Target, the bacterial DNA mismatch repair protein MutS: MTQNLTPAMQQYVDIKRQHPDCILFFRIGDFYETFWEDAKICSKVLDLVLTSKNKDSASPIPLAGIPYHSADKYIPKLVHHGYKVAIAEQTTDPMPGKIVERKVTQIVTPGTYIQESKKSFTYMMALSFEPHRD

Starting minibinder: SDLIDQLYQLLWRFAKADEDEGTASPKLKAALRKEKAALRKKMKAVVAKIFGRPQSDKIFDAALNKAISTGRARILLNELRAN

Here is the predicted structure of the unmutated complex.
């Protein structure tokens, strides 16, 4: 049980508990964000800036993120390092005073089909069709 | 490197610093404002490379403010393309 978390962060914790062996990509707006150990791993493997939430608090939350449209670039790197990735998408539109609902729509593993939700072939295409990006 | 990915990463960092600034102590606010200013400068440099020319401060800041207030990063490029 975690105290003083926002409803969105509590949602992240709840989903992460269902997928403890996955890096959890948590959709916030136009980005996928990762927190705590997932953020530290993503920062190191993907060469992303590691920042934090609640910097004034006793327990700042490590944080790293990517643009959601760049997932095809970044997920294969994590999979090549032996990680599984769970992708939580927003299922409702943002509304004032309401938490955005999210659920896992895809789990990406090396060569393993995951039927959790609607599957994207982007991972396989990106792995075999990776463009000339740094 | 992907200039658009670089811009999005800078904008993301700016947005996170902006969020933290709202509840920060006076000392942390000063540090966050300094970080935001450095990120703005870097974003302008990347935008100049994307469009092949510098953007005026007025146009850039209006686009940045709209992206931040709406929470939609893609608005930054959309507004700059329209101007």
């Amino acid at each position: 049980m975690t105290q003083n978390l926002t409803p969105a962060m509590q949602q992240y914790v709840d989903i992460k508990r269902q997928h403890p062996d996955c890096i959890l990509f948590f959709r916030i707006g136009d980005f996928y964000e990762t927190f705590w150990e997932d953020a530290k791993i993503c920062s190191k493997v993907l060469d992303l800036v590691l920042t934090s939430k609640n910097k004034d608090s006793a327990s700042p939350i490590p944080l790293a993120g990517i643009p959601y449209h760049s997932a095809d670039k970044y997920i294969p790197k994590l999979v090549h390092h032996g990680y599984k990735v769970a992708i939580a998408e927003q299922t409702t539109d943002p509304m004032p005073g309401k938490i955005v609902e999210r659920k896992v729509t895809q789990i990406v593993t090396p060569g393993t089909y995951i039927q959790e939700s609607k599957k994207s072939f982007t991972y396989m295409m990106a792995l075999s069709f990776e463009p000339h990006r740094d | 490197s992907d200039l658009i990915d670089q811009l999005y990463q800078l904008l993301w960092r700016f947005a996170k610093a902006d969020e933290d600034e709202g509840t920060a102590s006076p000392k942390l606010k000063a540090a966050l404002r300094k970080e935001k200013a450095a990120l703005r400068k870097k974003m302008k440099a990347v935008v100049a490379k994307i469009f092949g020319r510098p953007q005026s401060d007025k146009i850039f800041d209006a686009a940045l403010n709209k992206a931040i207030s709406t929470g939609r990063a893609r608005i930054l490029l959309n507004e700059l393309r329209a101007n």

Nothing here was measured: the structures and the effects on binding are all computed predictions.

## Round 1: position 8

The first edit changed the binder's tyrosine 8 to glutamine. From helix 1, the tyrosine had rested against the target's Phe31, Pro67 and His69.

The variant was predicted to bind far more weakly, and the starting design remained the incumbent. Glutamine reached only Pro67. Binder Ala73 also lost its hold on target Asp30 and Phe31, although binder Arg72 now lay against Asp30. A flexible amide is probably a poor substitute for a flat aromatic face among these rings.

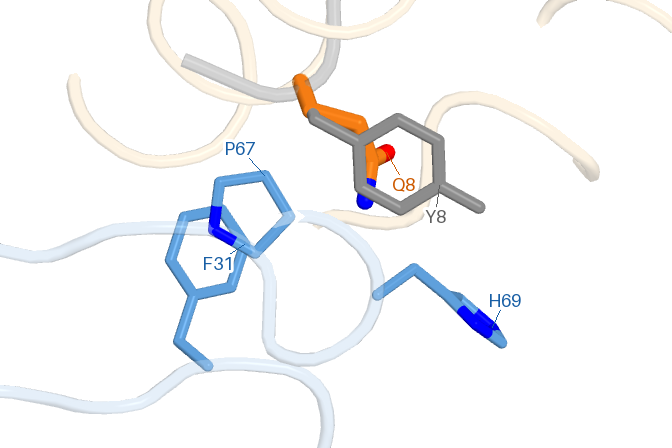
Tyrosine 8 to glutamine beside target Phe31, Pro67 and His69, with the old side chain gray, the new one orange and target residues blue. Only one of the repeated predictions is pictured each time, with dashes for its possible hydrogen bonds; a bond that most other predictions lack is treated as absent in the text.

## Round 2: positions 2 and 24

This round changed aspartate 2 to leucine, in helix 1, and alanine 24 to asparagine, in a loop. The old residues only grazed the target, at Lys73 and Asp56 respectively.

Predicted binding was weaker, and both edits were dropped. Leu2 found no stable contact, and Asn24 still only brushed Asp56. Hydrogen bonds from binder Asp5 to target Ser70 and from the binder's Ser25 backbone to Asp56 disappeared, while binder Thr23 gained one to Asp56. Either edit could have disturbed these edges of the interface.

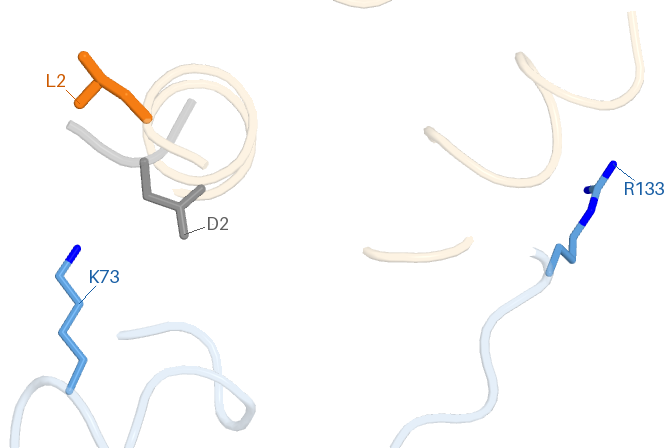
Aspartate 2 to leucine, with target Lys73 and Arg133.

## Round 3: position 12

Next came tryptophan 12 to phenylalanine. This helix 1 tryptophan lay against the target's Phe31, Glu33, Thr51, Leu63, Ala64 and Gly65, and donated a hydrogen bond to Glu33.

Predicted binding was about the same, so tryptophan stayed. The smaller ring kept most of the packing but gave up Thr51 and the hydrogen bond. Among other shifts, binder Tyr8 slipped off Phe31, while binder Gln9 picked up target Leu48 and the Val49 backbone. Aromatic packing seems to matter more here than the indole's hydrogen bond, though the new contacts may have offset a loss.

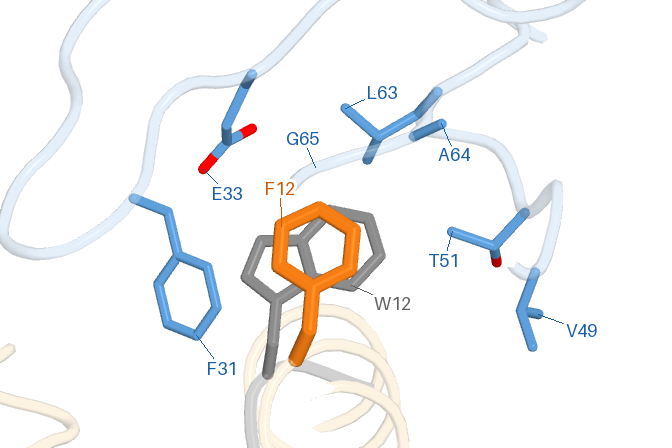
Tryptophan 12 to phenylalanine, among target Phe31, Glu33, Val49, Thr51, Leu63, Ala64 and Gly65.

## Round 4: position 73

In the binder's helix 4, alanine 73 was changed to leucine. The alanine touched target Phe31 and hydrogen-bonded through its backbone to target Asp30.

The leucine variant was predicted to bind more weakly and was set aside. Both interactions survived, and binder Arg74 added packing against Asp30, so the contacts do not explain the loss. Perhaps a larger side chain fits awkwardly where the backbone comes so close to the target.

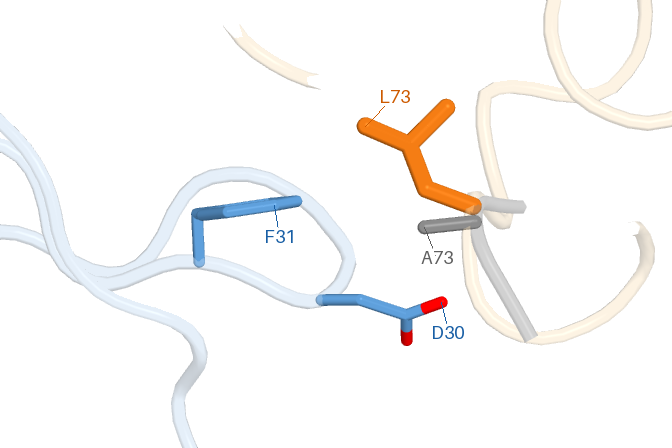
Alanine 73 to leucine, next to target Asp30 and Phe31.

## Round 5: positions 13 and 45

Arginine 13 to glutamine was paired with alanine 45 to proline. The arginine, in helix 1, leaned on target Val49; the alanine, in helix 2, had no lasting contact with the target.

Together they gave tighter predicted binding, and this design became the incumbent. Gln13 still leaned on Val49, and Pro45 stayed clear of the target. Elsewhere, binder Asp5 gained a hydrogen bond to target His69, and binder Glu19 a salt bridge to target Lys53. Removing a positive charge might suit this lysine-rich surface, or the proline might have adjusted helix 2, but neither edit was tested alone.

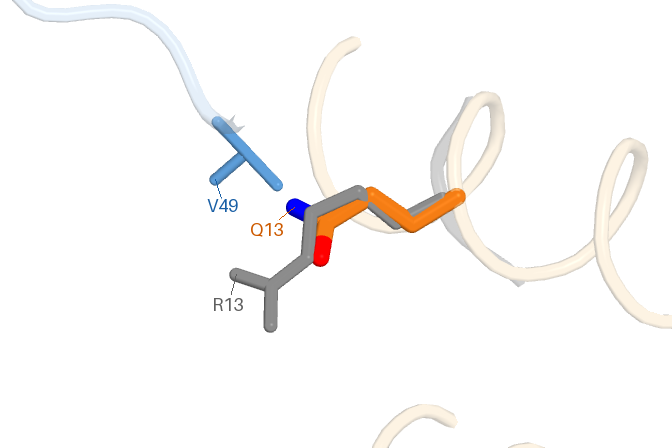
Arginine 13 to glutamine, beside target Val49.

## Round 6: position 20

The edit here was aspartate 20 to tyrosine, in helix 1. In the incumbent, the aspartate formed a salt bridge with target Lys55 and a hydrogen bond to the target's Asn54 backbone.

This design was predicted to bind more weakly and went no further. The ring lay along target Ser52, Lys53 and Lys55 but made neither polar interaction. Binder Asp5 lost its bond to His69, while binder Asp2 paired with target Lys73. Extra packing apparently could not replace a carboxylate beside a positively charged loop with exposed backbone.

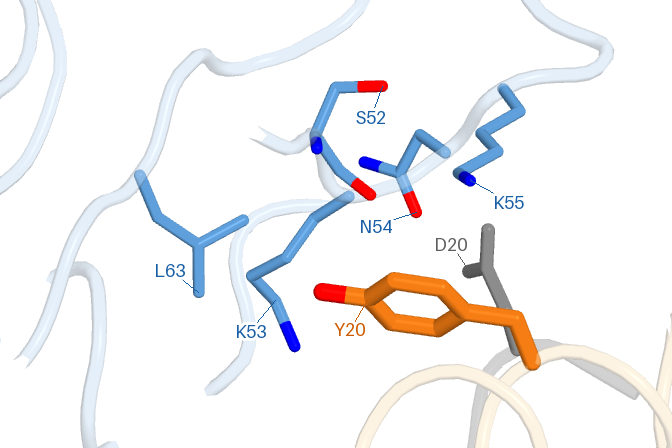
Aspartate 20 to tyrosine, with target Ser52, Lys53, Asn54, Lys55 and Leu63.

## Round 7: position 28

Leucine 28 to glutamate altered a helix 2 residue that sat against target Lys55 and Asp56.

Much weaker binding was predicted, and leucine was retained. The glutamate lost Lys55 and put its negative charge next to Asp56. Lys55 traded its salt bridge with binder Asp20 for one with binder Glu35, and the links from binder Asp5 to His69 and binder Arg72 to Asp30 also broke. Charge repulsion probably compounded the loss of leucine's nonpolar fit against the lysine.

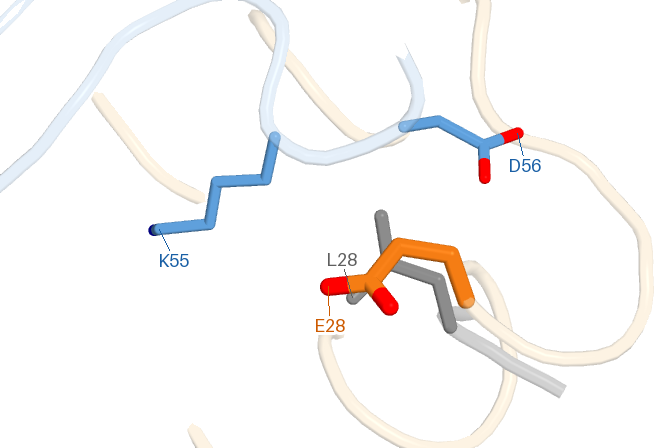
Leucine 28 to glutamate, facing target Lys55 and Asp56.

## Round 8: positions 5 and 74

This round combined aspartate 5 to threonine with arginine 74 to threonine. Asp5, in helix 1, hydrogen-bonded to target His69 and Ser70 and paired with target Lys73. Arg74, in helix 4, held target Asp30 by a salt bridge and a backbone hydrogen bond, and also bonded to target Tyr68.

The pair made little difference to predicted binding, and the incumbent stood. Thr5 kept only the bond to Ser70, and Thr74 only the backbone bond to Asp30. Binder Gln9 gained packing on target Pro67, while binder Ser25 lost a bond to Asp56. The salt bridges may be worth little, as is common where water competes, although the edits could have masked each other.

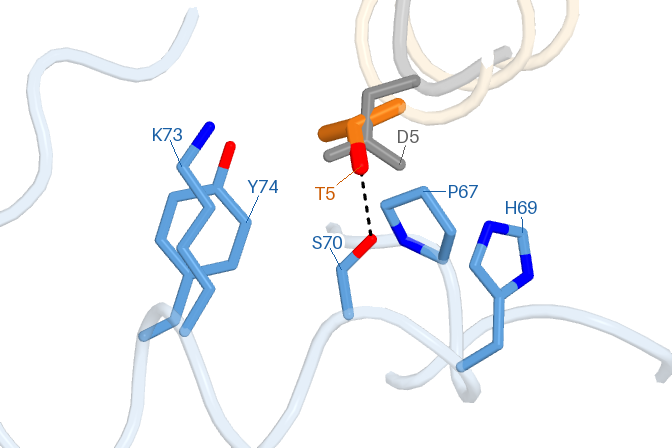
Aspartate 5 to threonine, near target Pro67, His69, Ser70, Lys73 and Tyr74.

## Round 9: positions 8 and 20

Tyrosine 8 to glutamine was now combined with aspartate 20 to lysine. The tyrosine contacted target Phe31, Pro67 and His69, and the aspartate held target Lys55 and the Asn54 backbone.

The variant was predicted to bind far more weakly and was discarded. It could not be placed reliably on the target, so its contacts are unknown. Gln8 had already been costly alone. A lysine facing target Lys53 and Lys55 would plausibly add repulsion, but its share cannot be separated.

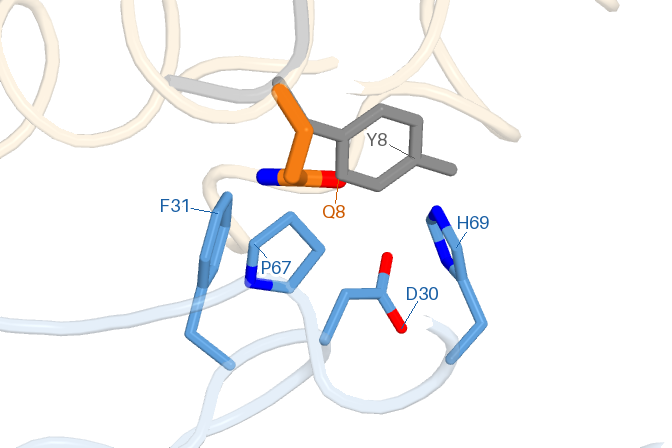
Tyrosine 8 to glutamine, with the variant laid onto the earlier design's pose beside target Asp30, Phe31, Pro67 and His69.

## Round 10: positions 12 and 72

The edits were tryptophan 12 to glutamate and arginine 72 to tyrosine. Trp12 covered the target patch around Phe31, Glu33 and Leu63 to Gly65, while Arg72, in a binder loop, formed a salt bridge with target Asp30.

Predicted binding fell sharply, and neither edit was kept. Again no dependable binding arrangement emerged. Replacing a large ring with an acid beside Glu33 is the likelier cause, since it would sacrifice packing and bring like charges together, but Tyr72 may have contributed.

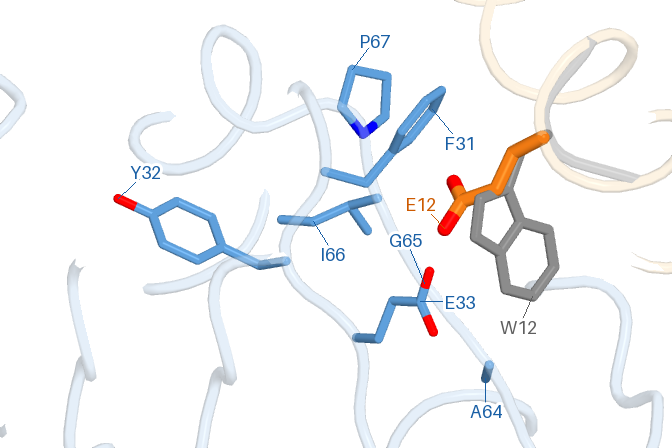
Tryptophan 12 to glutamate, with the variant laid onto the earlier design's pose among target Phe31, Tyr32, Glu33, Ala64, Gly65, Ile66 and Pro67.

## Round 11: positions 8 and 72

Tyrosine 8 to phenylalanine came with arginine 72 to lysine. The former residue sat against target Phe31, Pro67 and His69, and the latter paired with target Asp30.

This variant was predicted to bind about as tightly as the incumbent, which stayed. Phe8 preserved the tyrosine's packing, whereas Lys72 only skimmed Asp30. Binder Asp5 switched a hydrogen bond from target His69 to target Tyr74, and binder Asp2 paired with target Lys73. Set beside the glutamine result, this suggests that position 8 needs its ring and can spare the hydroxyl.

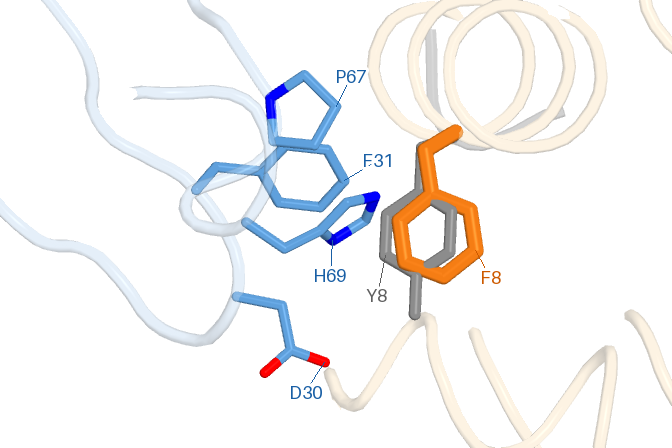
Tyrosine 8 to phenylalanine, with target Asp30, Phe31, Pro67 and His69.

## Round 12: position 28

Leucine 28 to tyrosine revisited the binder residue lying against target Lys55 and Asp56.

The tyrosine design was predicted to bind more weakly, so leucine stayed. Like glutamate, tyrosine touched only Asp56; Lys55 again moved from binder Asp20 to binder Glu35, and binder Asp5 lost His69. Since a neutral residue caused the same switch, leucine's shape probably helps position Lys55, with repulsion accounting for glutamate's larger penalty.

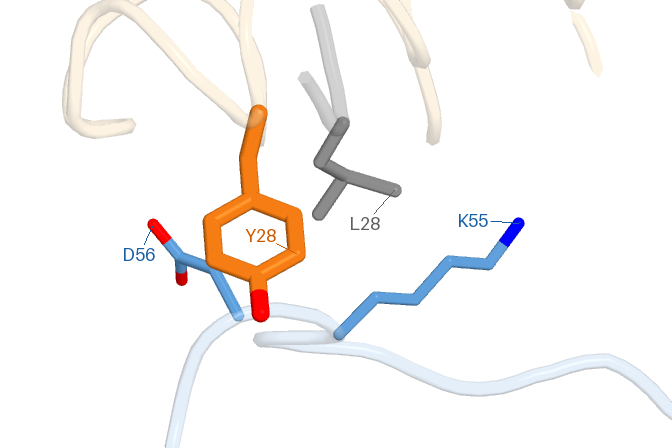
Leucine 28 to tyrosine, beside target Lys55 and Asp56.

## Round 13: position 20

Aspartate 20 to glutamate lengthened the binder side chain that engaged target Lys55 and the Asn54 backbone.

The result was predicted to bind more tightly and became the new incumbent. Glu20 lay against target Lys53 and Lys55 and hydrogen-bonded to the backbone of both Asn54 and Lys55, although the salt bridge was no longer seen. The extra methylene probably let the carboxylate settle into the loop's backbone, combining packing like tyrosine's with the hydrogen bonding that tyrosine had lacked.

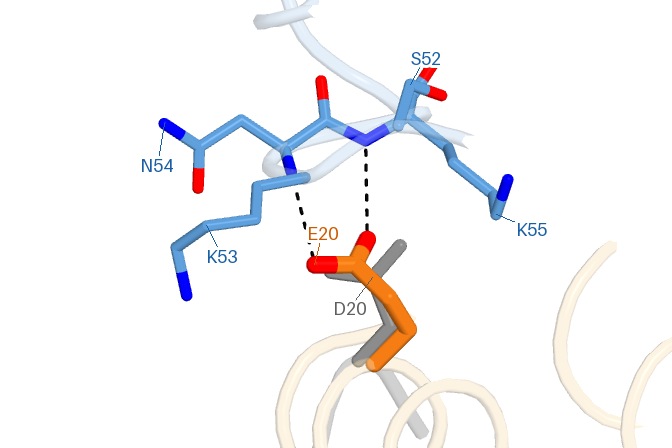
Aspartate 20 to glutamate, along target Ser52, Lys53, Asn54 and Lys55.

## Round 14: positions 14 and 69

Phenylalanine 14 to tyrosine, in helix 1, was tried with serine 69 to glutamate, in helix 3. Neither binder residue had a persistent contact with the target.

Predicted binding was essentially unchanged, and the edits were not adopted. Both new side chains stayed off the target, which probably explains the result; the only addition was binder Gln9 touching target Pro67.

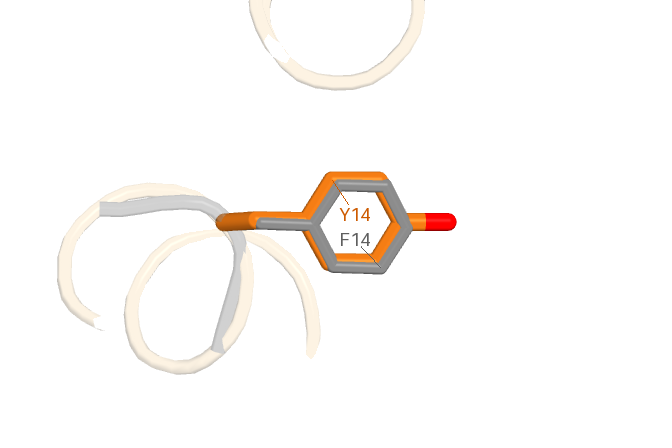
Phenylalanine 14 to tyrosine, with no target residue close enough to draw.

## Round 15: positions 14 and 42

Here phenylalanine 14 to tyrosine accompanied lysine 42 to glutamate, in helix 2. Both original residues lay outside the interface.

The incumbent held, as the variant was predicted to bind about equally well. Neither replacement engaged the target, and the charge reversal was presumably too remote to matter.

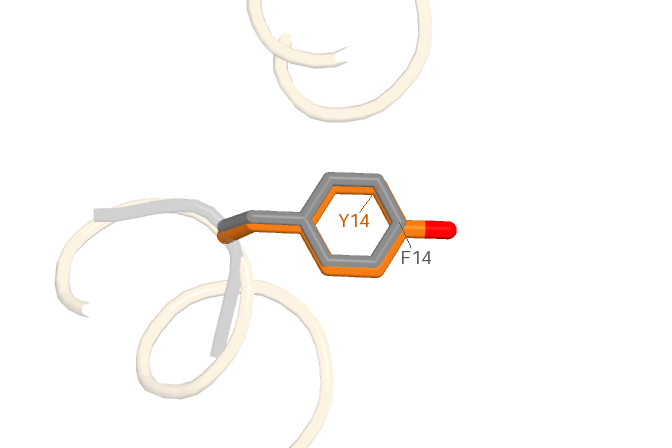
Phenylalanine 14 to tyrosine in the round 15 variant, with no target residue within drawing range.

## Round 16: positions 14 and 55

Phenylalanine 14 to tyrosine was paired with glutamine 55 to tyrosine, in a binder loop. Neither original side chain made steady contact with MutS.

No real change in binding was predicted, and the incumbent was kept. Neither tyrosine found a partner on the target, so the added groups probably had nothing to contribute.

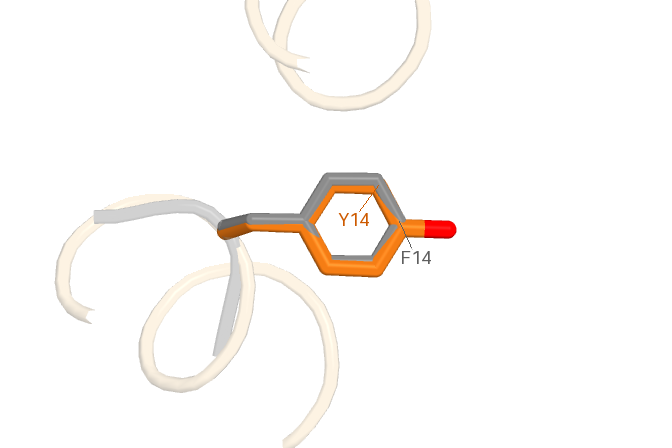
Phenylalanine 14 to tyrosine in the round 16 variant, with no target residue near enough to show.

## What the predictions favor

The best design was the one from round 13, carrying arginine 13 to glutamine, alanine 45 to proline and aspartate 20 to glutamate. Its interface was modelled with confidence, and it was predicted to bind more tightly than the starting design.

Final sequence: SDLIDQLYQLLWQFAKADEEEGTASPKLKAALRKEKAALRKKMKPVVAKIFGRPQSDKIFDAALNKAISTGRARILLNELRAN

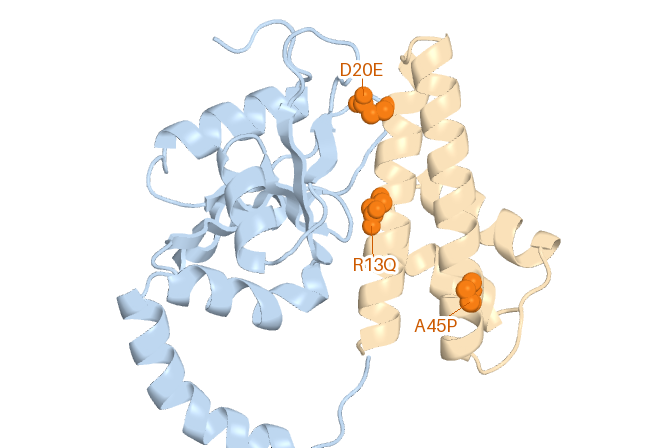
The whole final complex, with the target pale blue, the binder pale orange and the side chains that differ from the start as orange spheres.

The predictions favored aromatic rings at binder positions 8 and 12, around the target's Phe31. Phenylalanine was tolerated at either, whereas designs with glutamine at 8 or glutamate at 12 fared much worse. At the target's Lys53 to Asp56 segment, they favored glutamate at binder position 20, long enough to pack and bond to the backbone, and leucine at 28 against Lys55. Tyrosine is best avoided at both, as is an acid at 28, next to Asp56.

Near target Asp30, alanine suited binder position 73 better than leucine. Binder Lys16 paired with target Glu33 but was never varied, and Gln13 and Pro45 were supported only as a pair. The salt bridges from binder positions 5, 72 and 74 appeared more negotiable than the aromatic packing, and edits away from the interface mostly left predicted binding unchanged.